# Fitting a nanobody to a KTSC domain

An exposed patch of β-sheet poses a mixed chemical problem. Its free backbone groups need precisely placed hydrogen-bond partners, while its aromatic side chains offer surface to cover, and a binder must displace water from both. Here the patch and its flanking loops belong to a KTSC domain-containing protein from Eubacteriales, and the binder is a nanobody.

Target sequence: MNGKRMCQSYEIIDSRRVGDTEVVLGYSPTEVSPYVTWKCYAYDNFQGYNYGRYFGDEQAARKNMKQRVDELREELPPGHPDWKPRRHRKDPGMER

Starting nanobody: EVQVVESGGGLVQPGGSLRLSCAASGFSFSEYGGVIGWYRQAPGNQHERVAIIYDDGGTDYPDSVKGRFTISRDNAKNTGYLQMNSLKSEDTAVYYCATQVDGYPNPPSRYWGQGTQVTVSS

Backbone model:
Amino acid sequence: MNGKRMCQSYEIIDSRRVGDTEVVLGYSPTEVSPYVTWKCYAYDNFQGYNYGRYFGDEQAARKNMKQRVDELREELPPGHPDWKPRRHRKDPGMER
Amino acid sequence: EVQVVESGGGLVQPGGSLRLSCAASGFSFSEYGGVIGWYRQAPGNQHERVAIIYDDGGTDYPDSVKGRFTISRDNAKNTGYLQMNSLKSEDTAVYYCATQVDGYPNPPSRYWGQGTQVTVSS
């Protein structure tokens, strides 16, 4: 009851902040795609939900969430507390 | 404006095959992703989802079509596909493509096509 974070029918069930960006995981039992990840930004106090990616199961969504978090950490300046060195992989088709 | 157009329906004998296409415009799957679903409705029945493909390429099918229908997508062509094999008279319906894409900048919007008729008859 207290303080559910919602975006339409999706409840935000997890989030991770990297710099001025937040990656959130949403769940809705009533949507055809029950899981989603979005990006939210500091400039609007994290009120907008952007660049959604939609999944049929939680494991797929959490894998995407981690991937988005890792990408954001690699893009920070090297002196930032959340910075992580870029790792170039053989995973070229999953950037979005 | 986002538009979705189905094609590939027709008349086919039992045991035959058809491939449906779902062409989207006004939106780019290669840039934004999105969920593509196929639904069907026979006269007097409710809509039934027959296939869905998610952003990670995962798929889901009801038992009535599992093993016979295959959904796929080509994001570079902004197009989804439904390959229907081993067709039965019970598959006769109007088939609809629907996409679920980001509602910019907010949550998703769903867009439906006008439907394409599939008739399986001897």

All structures and binding effects here are computed, not measured, and may be mistaken. Numbering is sequential along each chain rather than by an antibody scheme. Swaps always refer to the binder, and each mutant is built on the running best.

## Around the target's Tyr54

The first mutant is Y32E+V35T+Y54I. In CDR1, binder Tyr32 rests on target Tyr51 and makes a backbone hydrogen bond to target Arg53, while binder Val35 meets target Tyr54. The binder's own Tyr54, in CDR2, lies against target Ser33, Tyr54, Phe55 and Gly56 and hydrogen-bonds to the backbone of target Val32. Per the model, these swaps probably lower affinity. No reliable pose emerges, and although lost aromatic surface is a plausible cause, no single swap can be blamed.

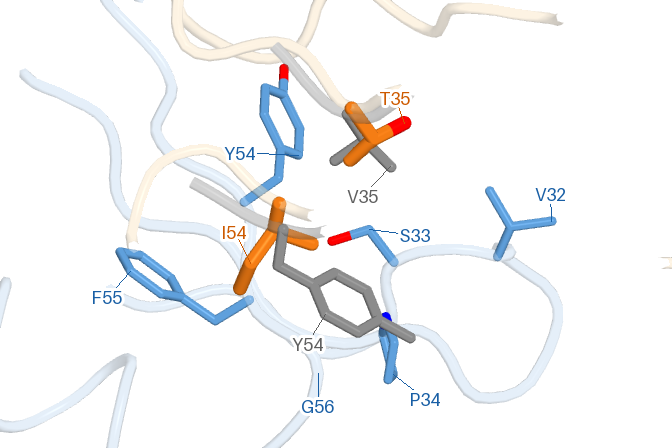
Y54I and V35T are laid onto the earlier pose near target Val32, Ser33, Tyr54 and Phe55, with old side chains gray, new ones orange and target residues blue. The close-ups each come from a single predicted structure, whose polar contacts are dashed; the discussion ignores those that don't recur across predictions.

Y54R changes only that CDR2 tyrosine. If it is introduced, the predicted verdict for binding is impairment. The model cannot place this mutant with confidence. A flexible, charged arginine is probably a poor substitute for a flat ring on this uncharged patch.

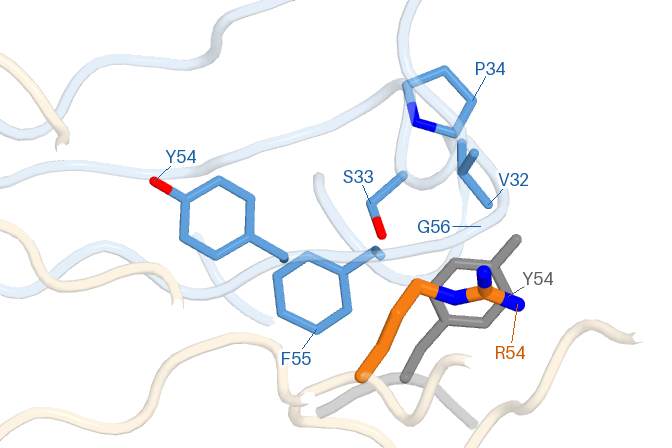
Y54R is shown beside target Val32, Ser33, Tyr54, Phe55 and Gly56.

Y32K+Y54G+D102L replaces both binder tyrosines and CDR3's Asp102, which contacts target Tyr51 and Tyr54, hydrogen-bonding to the latter and to the target backbone at Tyr51 and Gly52. In this variant, the binder's modelled hold is weaker. Its pose is uncertain. Glycine offers no side chain and leucine's cannot hydrogen-bond, so either could contribute.

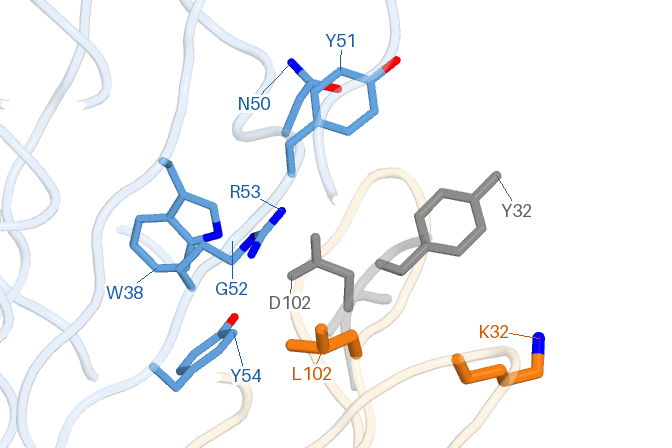
D102L and Y32K appear with target Trp38, Tyr51, Gly52, Arg53 and Tyr54.

## The flanking loops and the strand around target Tyr10

In E31W+I52K+P105N, the outgoing Glu31 grazes target Arg53, Ile52 leans on target Val32, and Pro105 brushes target Tyr49 and Asn50. Introduced into the running best, still the starting design, these swaps produce a predicted loss in binding. There is no dependable structure to inspect, but a lysine charge beside the target's valine is one possible cost.

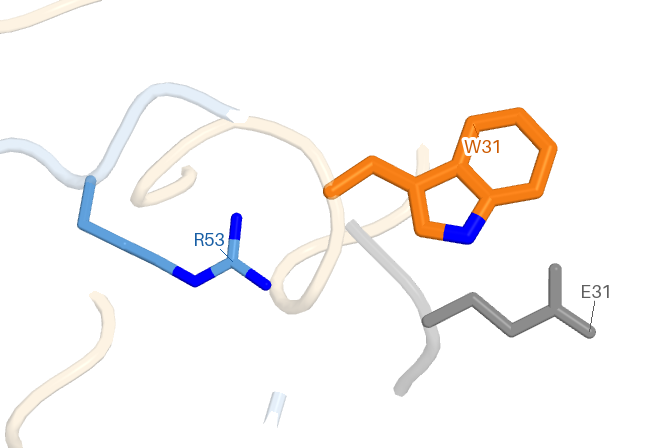
E31W is laid onto the earlier pose beside target Arg53.

P108V alters a CDR3 proline that sits against target Tyr10 and Tyr54. Per the model, it probably boosts affinity, and it joins the running best. Valine keeps those partners, adds target Gln8 and Trp38, and forms a backbone hydrogen bond to that glutamine. Neighboring binder Pro107 now reaches target Trp38 and Tyr49. Removing proline's ring frees a backbone NH and may let the loop settle closer.

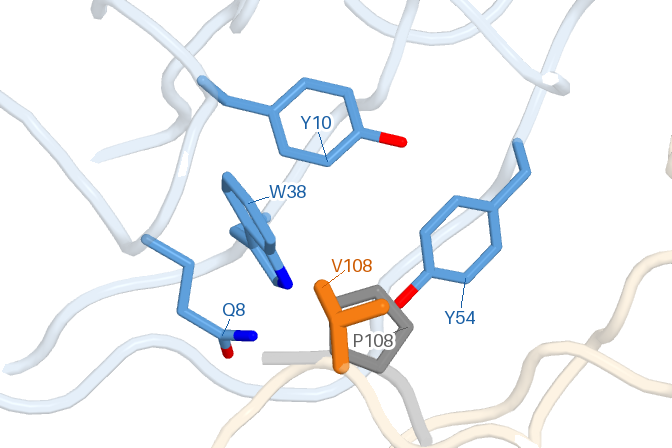
P108V is shown among target Gln8, Tyr10, Trp38 and Tyr54.

E31R+Y54H+D55E changes the CDR2 ring along with binder Glu31, whose backbone now bonds to target Arg53, and binder Asp55, which touches that arginine and pairs backbone to backbone with target Tyr54. With these swaps, the computed verdict is severe impairment. No trustworthy pose remains. A more polar ring, a longer acid and a positive charge near the target's arginine are all suspects.

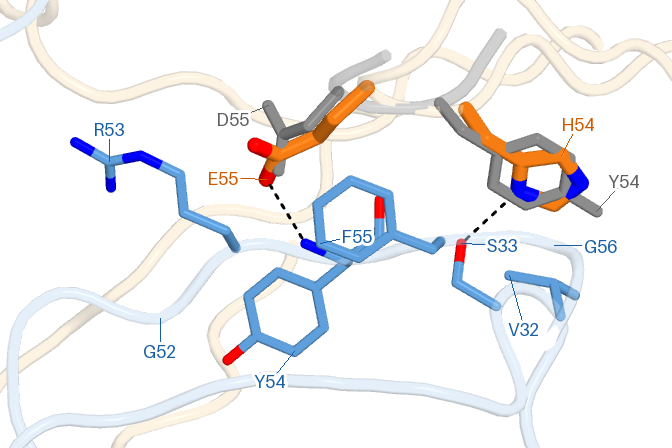
Y54H and D55E appear beside target Ser33, Arg53, Tyr54 and Phe55.

R110P removes a CDR3 arginine that currently forms a salt bridge with target Glu31. In this variant, the binder's hold is predicted to be far weaker, and its placement becomes uncertain. The lost charge pair may matter, but proline also constrains the backbone and could distort the base of CDR3.

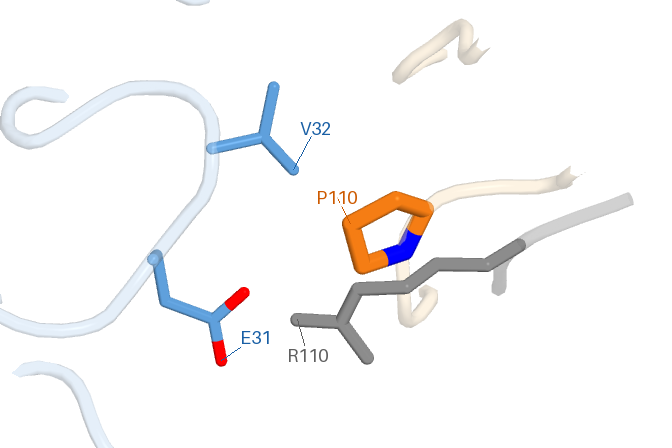
R110P is shown near target Glu31 and Val32.

## The rim near target Tyr51 and Arg53

Y32D replaces the binder ring that covers target Tyr51. Introduced into the running best, it produces essentially no change in predicted binding and is not kept. The ring contact disappears while the backbone bond to target Arg53 survives, suggesting that this position works mainly through its main chain.

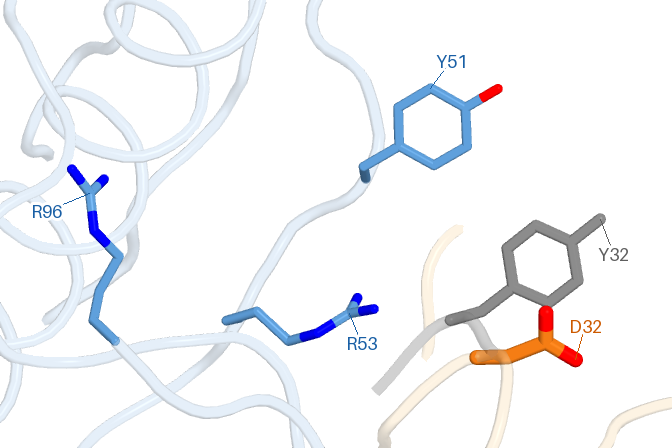
Y32D appears with target Tyr51, Arg53 and Arg96.

S30R changes a CDR1 serine with no lasting target contact. Per the model, it probably raises affinity, and it is carried forward. The arginine finds no stable partner either, so the contacts do not explain the gain.

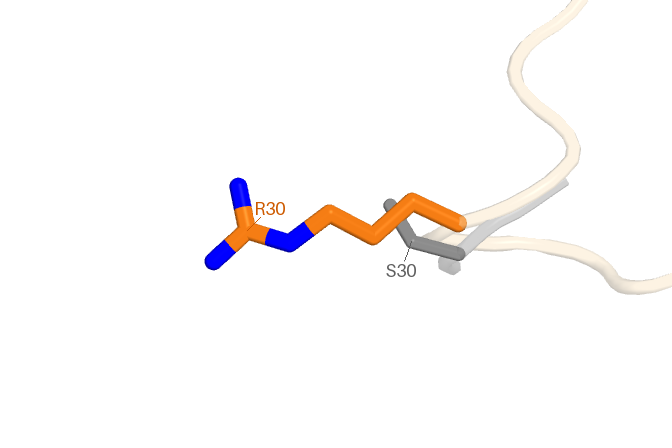
S30R is shown with no target residue close enough to draw.

Y104E swaps a CDR3 tyrosine that has no consistent partner on the target. If it is introduced, the expected verdict is impairment. Glutamate also stays unengaged, leaving the cause unclear.

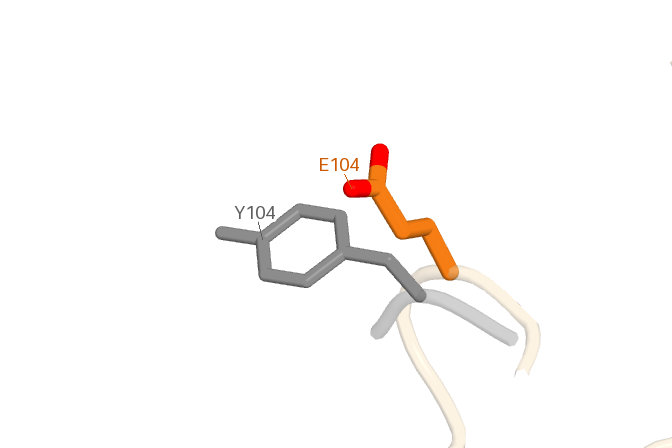
Y104E is shown with no target residue within drawing range.

Y32R+V35I+G103L comes next. Binder Tyr32 currently touches target Tyr51 and Arg96 besides bonding to target Arg53, binder Val35 meets target Tyr54, and binder Gly103 has no regular partner. In this variant, the modelled hold is stronger, making it the running best. Arg32 keeps the backbone bond, Ile35 keeps valine's contact, and Leu103 stays free. Elsewhere, binder Asp102 gives up target Tyr51 and gains a hydrogen bond to target Trp38, while binder Pro107 leaves target Tyr49 and bonds to target Gln8. The benefit may come from CDR3 shifting, though no swap is isolated.

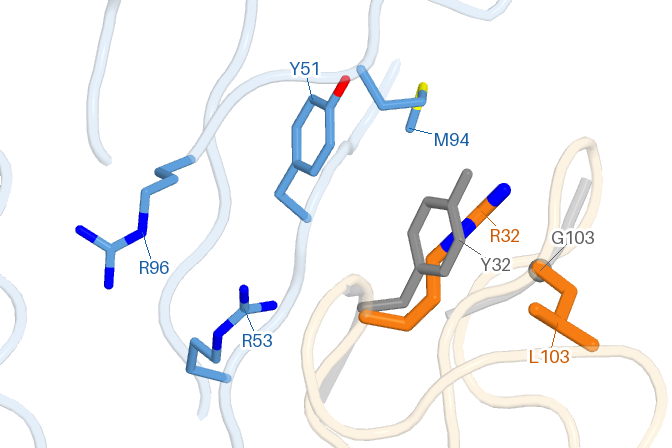
Y32R and G103L appear with target Tyr51, Arg53, Met94 and Arg96.

Y104E is now tried on this new background, where the tyrosine still lacks a steady partner. It produces no appreciable change in computed binding and is left behind. Glutamate again makes no lasting contact. The differing outcomes may reflect the altered neighbors or uncertainty in the prediction.

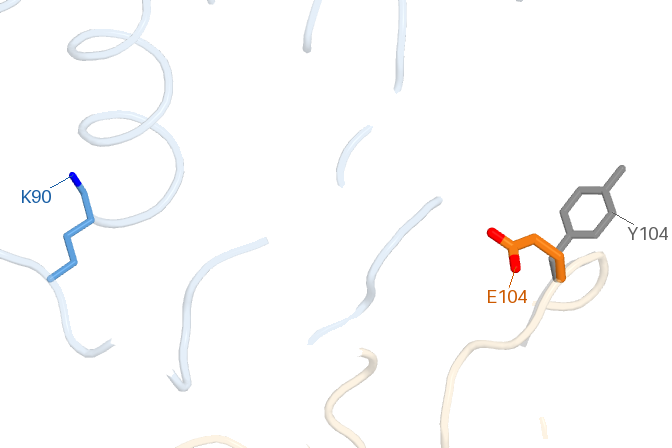
Y104E is shown near target Lys90.

## Across the sheet face

In R32N+Y104Q+V108I, the outgoing Arg32 bonds through its backbone to target Arg53, and binder Tyr104 is unengaged. Binder Val108 nestles against target Gln8, Tyr10 and Trp38, with a backbone bond to target Tyr54. Per the model, the combination probably does not alter affinity, so the running best stands. Asn32 retains the backbone bond, Gln104 skims target Tyr49, and Ile108 holds only target Gln8 and Tyr10. A larger branched side chain seems tolerable here, at least in this company.

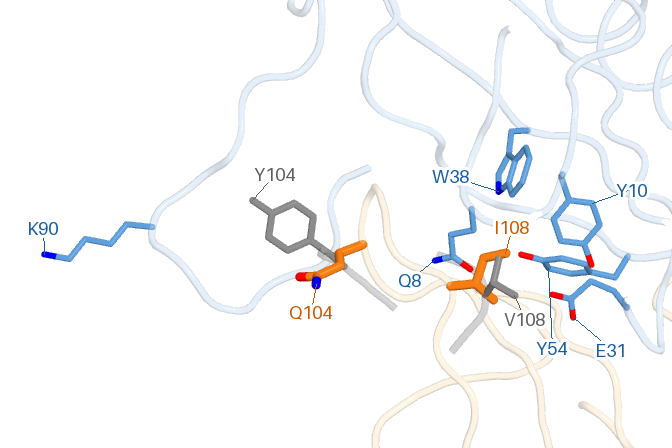
V108I and Y104Q appear with target Gln8, Tyr10, Trp38, Tyr54 and Lys90.

Y54F+P107Y+R110T changes the CDR2 tyrosine, still bonded to the backbone of target Val32. It also replaces binder Pro107, which contacts target Cys7, Gln8 and Trp38, and binder Arg110, now only grazing target Val32. If these swaps are introduced, the predicted verdict is improvement, and all are kept. Phe54 loses the hydrogen bond but preserves the ring's packing, implying that the hydroxyl is dispensable. Tyr107 just brushes target Gln8, and Thr110 has no stable contact. Binder Pro105 now meets target Asn50, and binder Asn106 pairs backbones with target Tyr49, while contacts with target Tyr10 are lost. A repositioned CDR3 may help, but the credit cannot be divided.

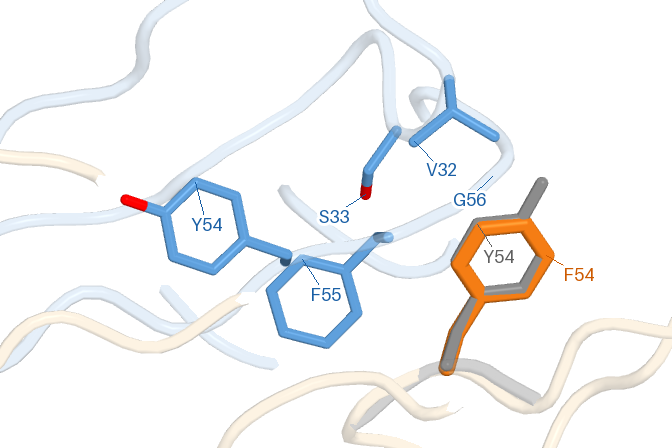
Y54F is shown against target Val32, Ser33, Tyr54, Phe55 and Gly56.

I35A trims a side chain that presses on target Tyr54. In this variant, the binder's hold is predicted to be stronger, and the swap is retained. Alanine only lightly touches target Ser33 and Tyr54, but binder Gln100 gains hydrogen bonds to target Tyr10, Glu31 and Ser33. The smaller residue probably makes room for that glutamine to reach its partners.

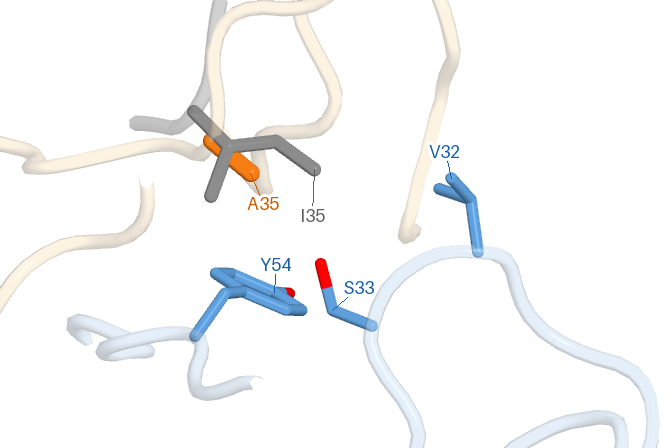
I35A appears beside target Val32, Ser33 and Tyr54.

D102S shortens the aspartate that hydrogen-bonds to target Trp38 and Tyr54 and to the target backbone at Tyr51 and Gly52. Introduced into the running best, it produces a computed loss in binding. Serine keeps the bonds to the side chains but not those to the backbone, and binder Asn106 loses a bond to target Gln47. A lone hydroxyl apparently cannot span what a carboxylate can.

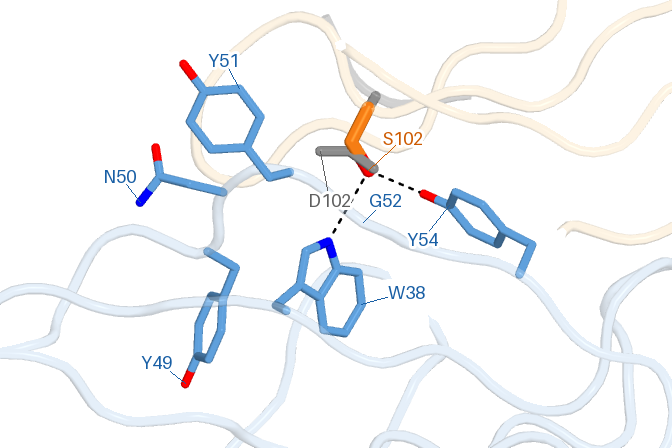
D102S is shown among target Trp38, Tyr51, Gly52 and Tyr54.

G33N+F54H+Q100N changes a glycine that grazes target Arg53, the CDR2 ring, and the glutamine that bonds to target Tyr10, Glu31 and Ser33 while lying on target Val32 and Tyr54. Per the model, it probably lowers affinity sharply. No pose is dependable, so the polar ring, the shorter amide and the loss of glycine's flexibility all remain possible causes.

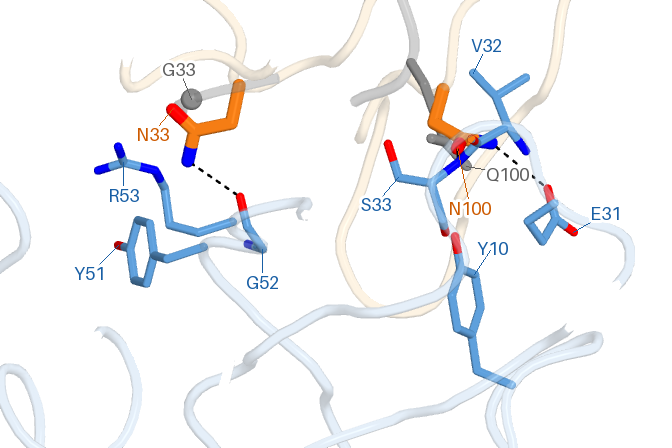
Q100N and G33N appear with target Tyr10, Glu31, Ser33 and Arg53.

## The whole interface

The overall best design carries S30R+Y32R+V35A+Y54F+G103L+P107Y+P108V+R110T. It is predicted to bind far better than the starting nanobody, and its interface is modelled with confidence.

Final sequence: EVQVVESGGGLVQPGGSLRLSCAASGFSFRERGGAIGWYRQAPGNQHERVAIIFDDGGTDYPDSVKGRFTISRDNAKNTGYLQMNSLKSEDTAVYYCATQVDLYPNYVSTYWGQGTQVTVSS

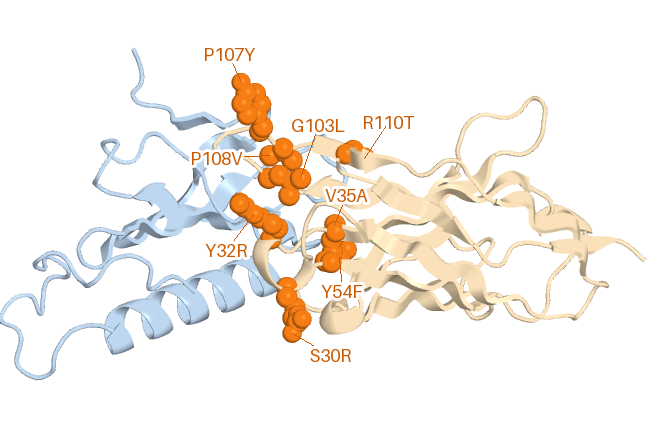
The final complex shows the target in pale blue and the binder in pale orange, with side chains that differ from the start as orange spheres.

The predictions favor a binder that surrounds target Tyr54 and satisfies the nearby backbone. In CDR2, that means phenylalanine or tyrosine at position 54, with Asp55 paired along the target strand and Ile52 against target Val32, although these last two are never changed alone. In CDR3, it means the carboxylate of Asp102, a branched nonpolar residue such as valine at 108, and the hydrogen bonds of Gln100, apparently helped by a small residue at binder position 35. Binder position 32 accepts varied side chains, probably because its backbone supplies the bond to target Arg53.

The clearest things to avoid in the binder are arginine at 54, serine at 102 and proline at 110. Every combination that puts histidine, isoleucine or glycine at 54 also fares worse. Effects at binder positions without stable contacts, such as 30 and 104, remain unexplained and make a weak basis for design rules.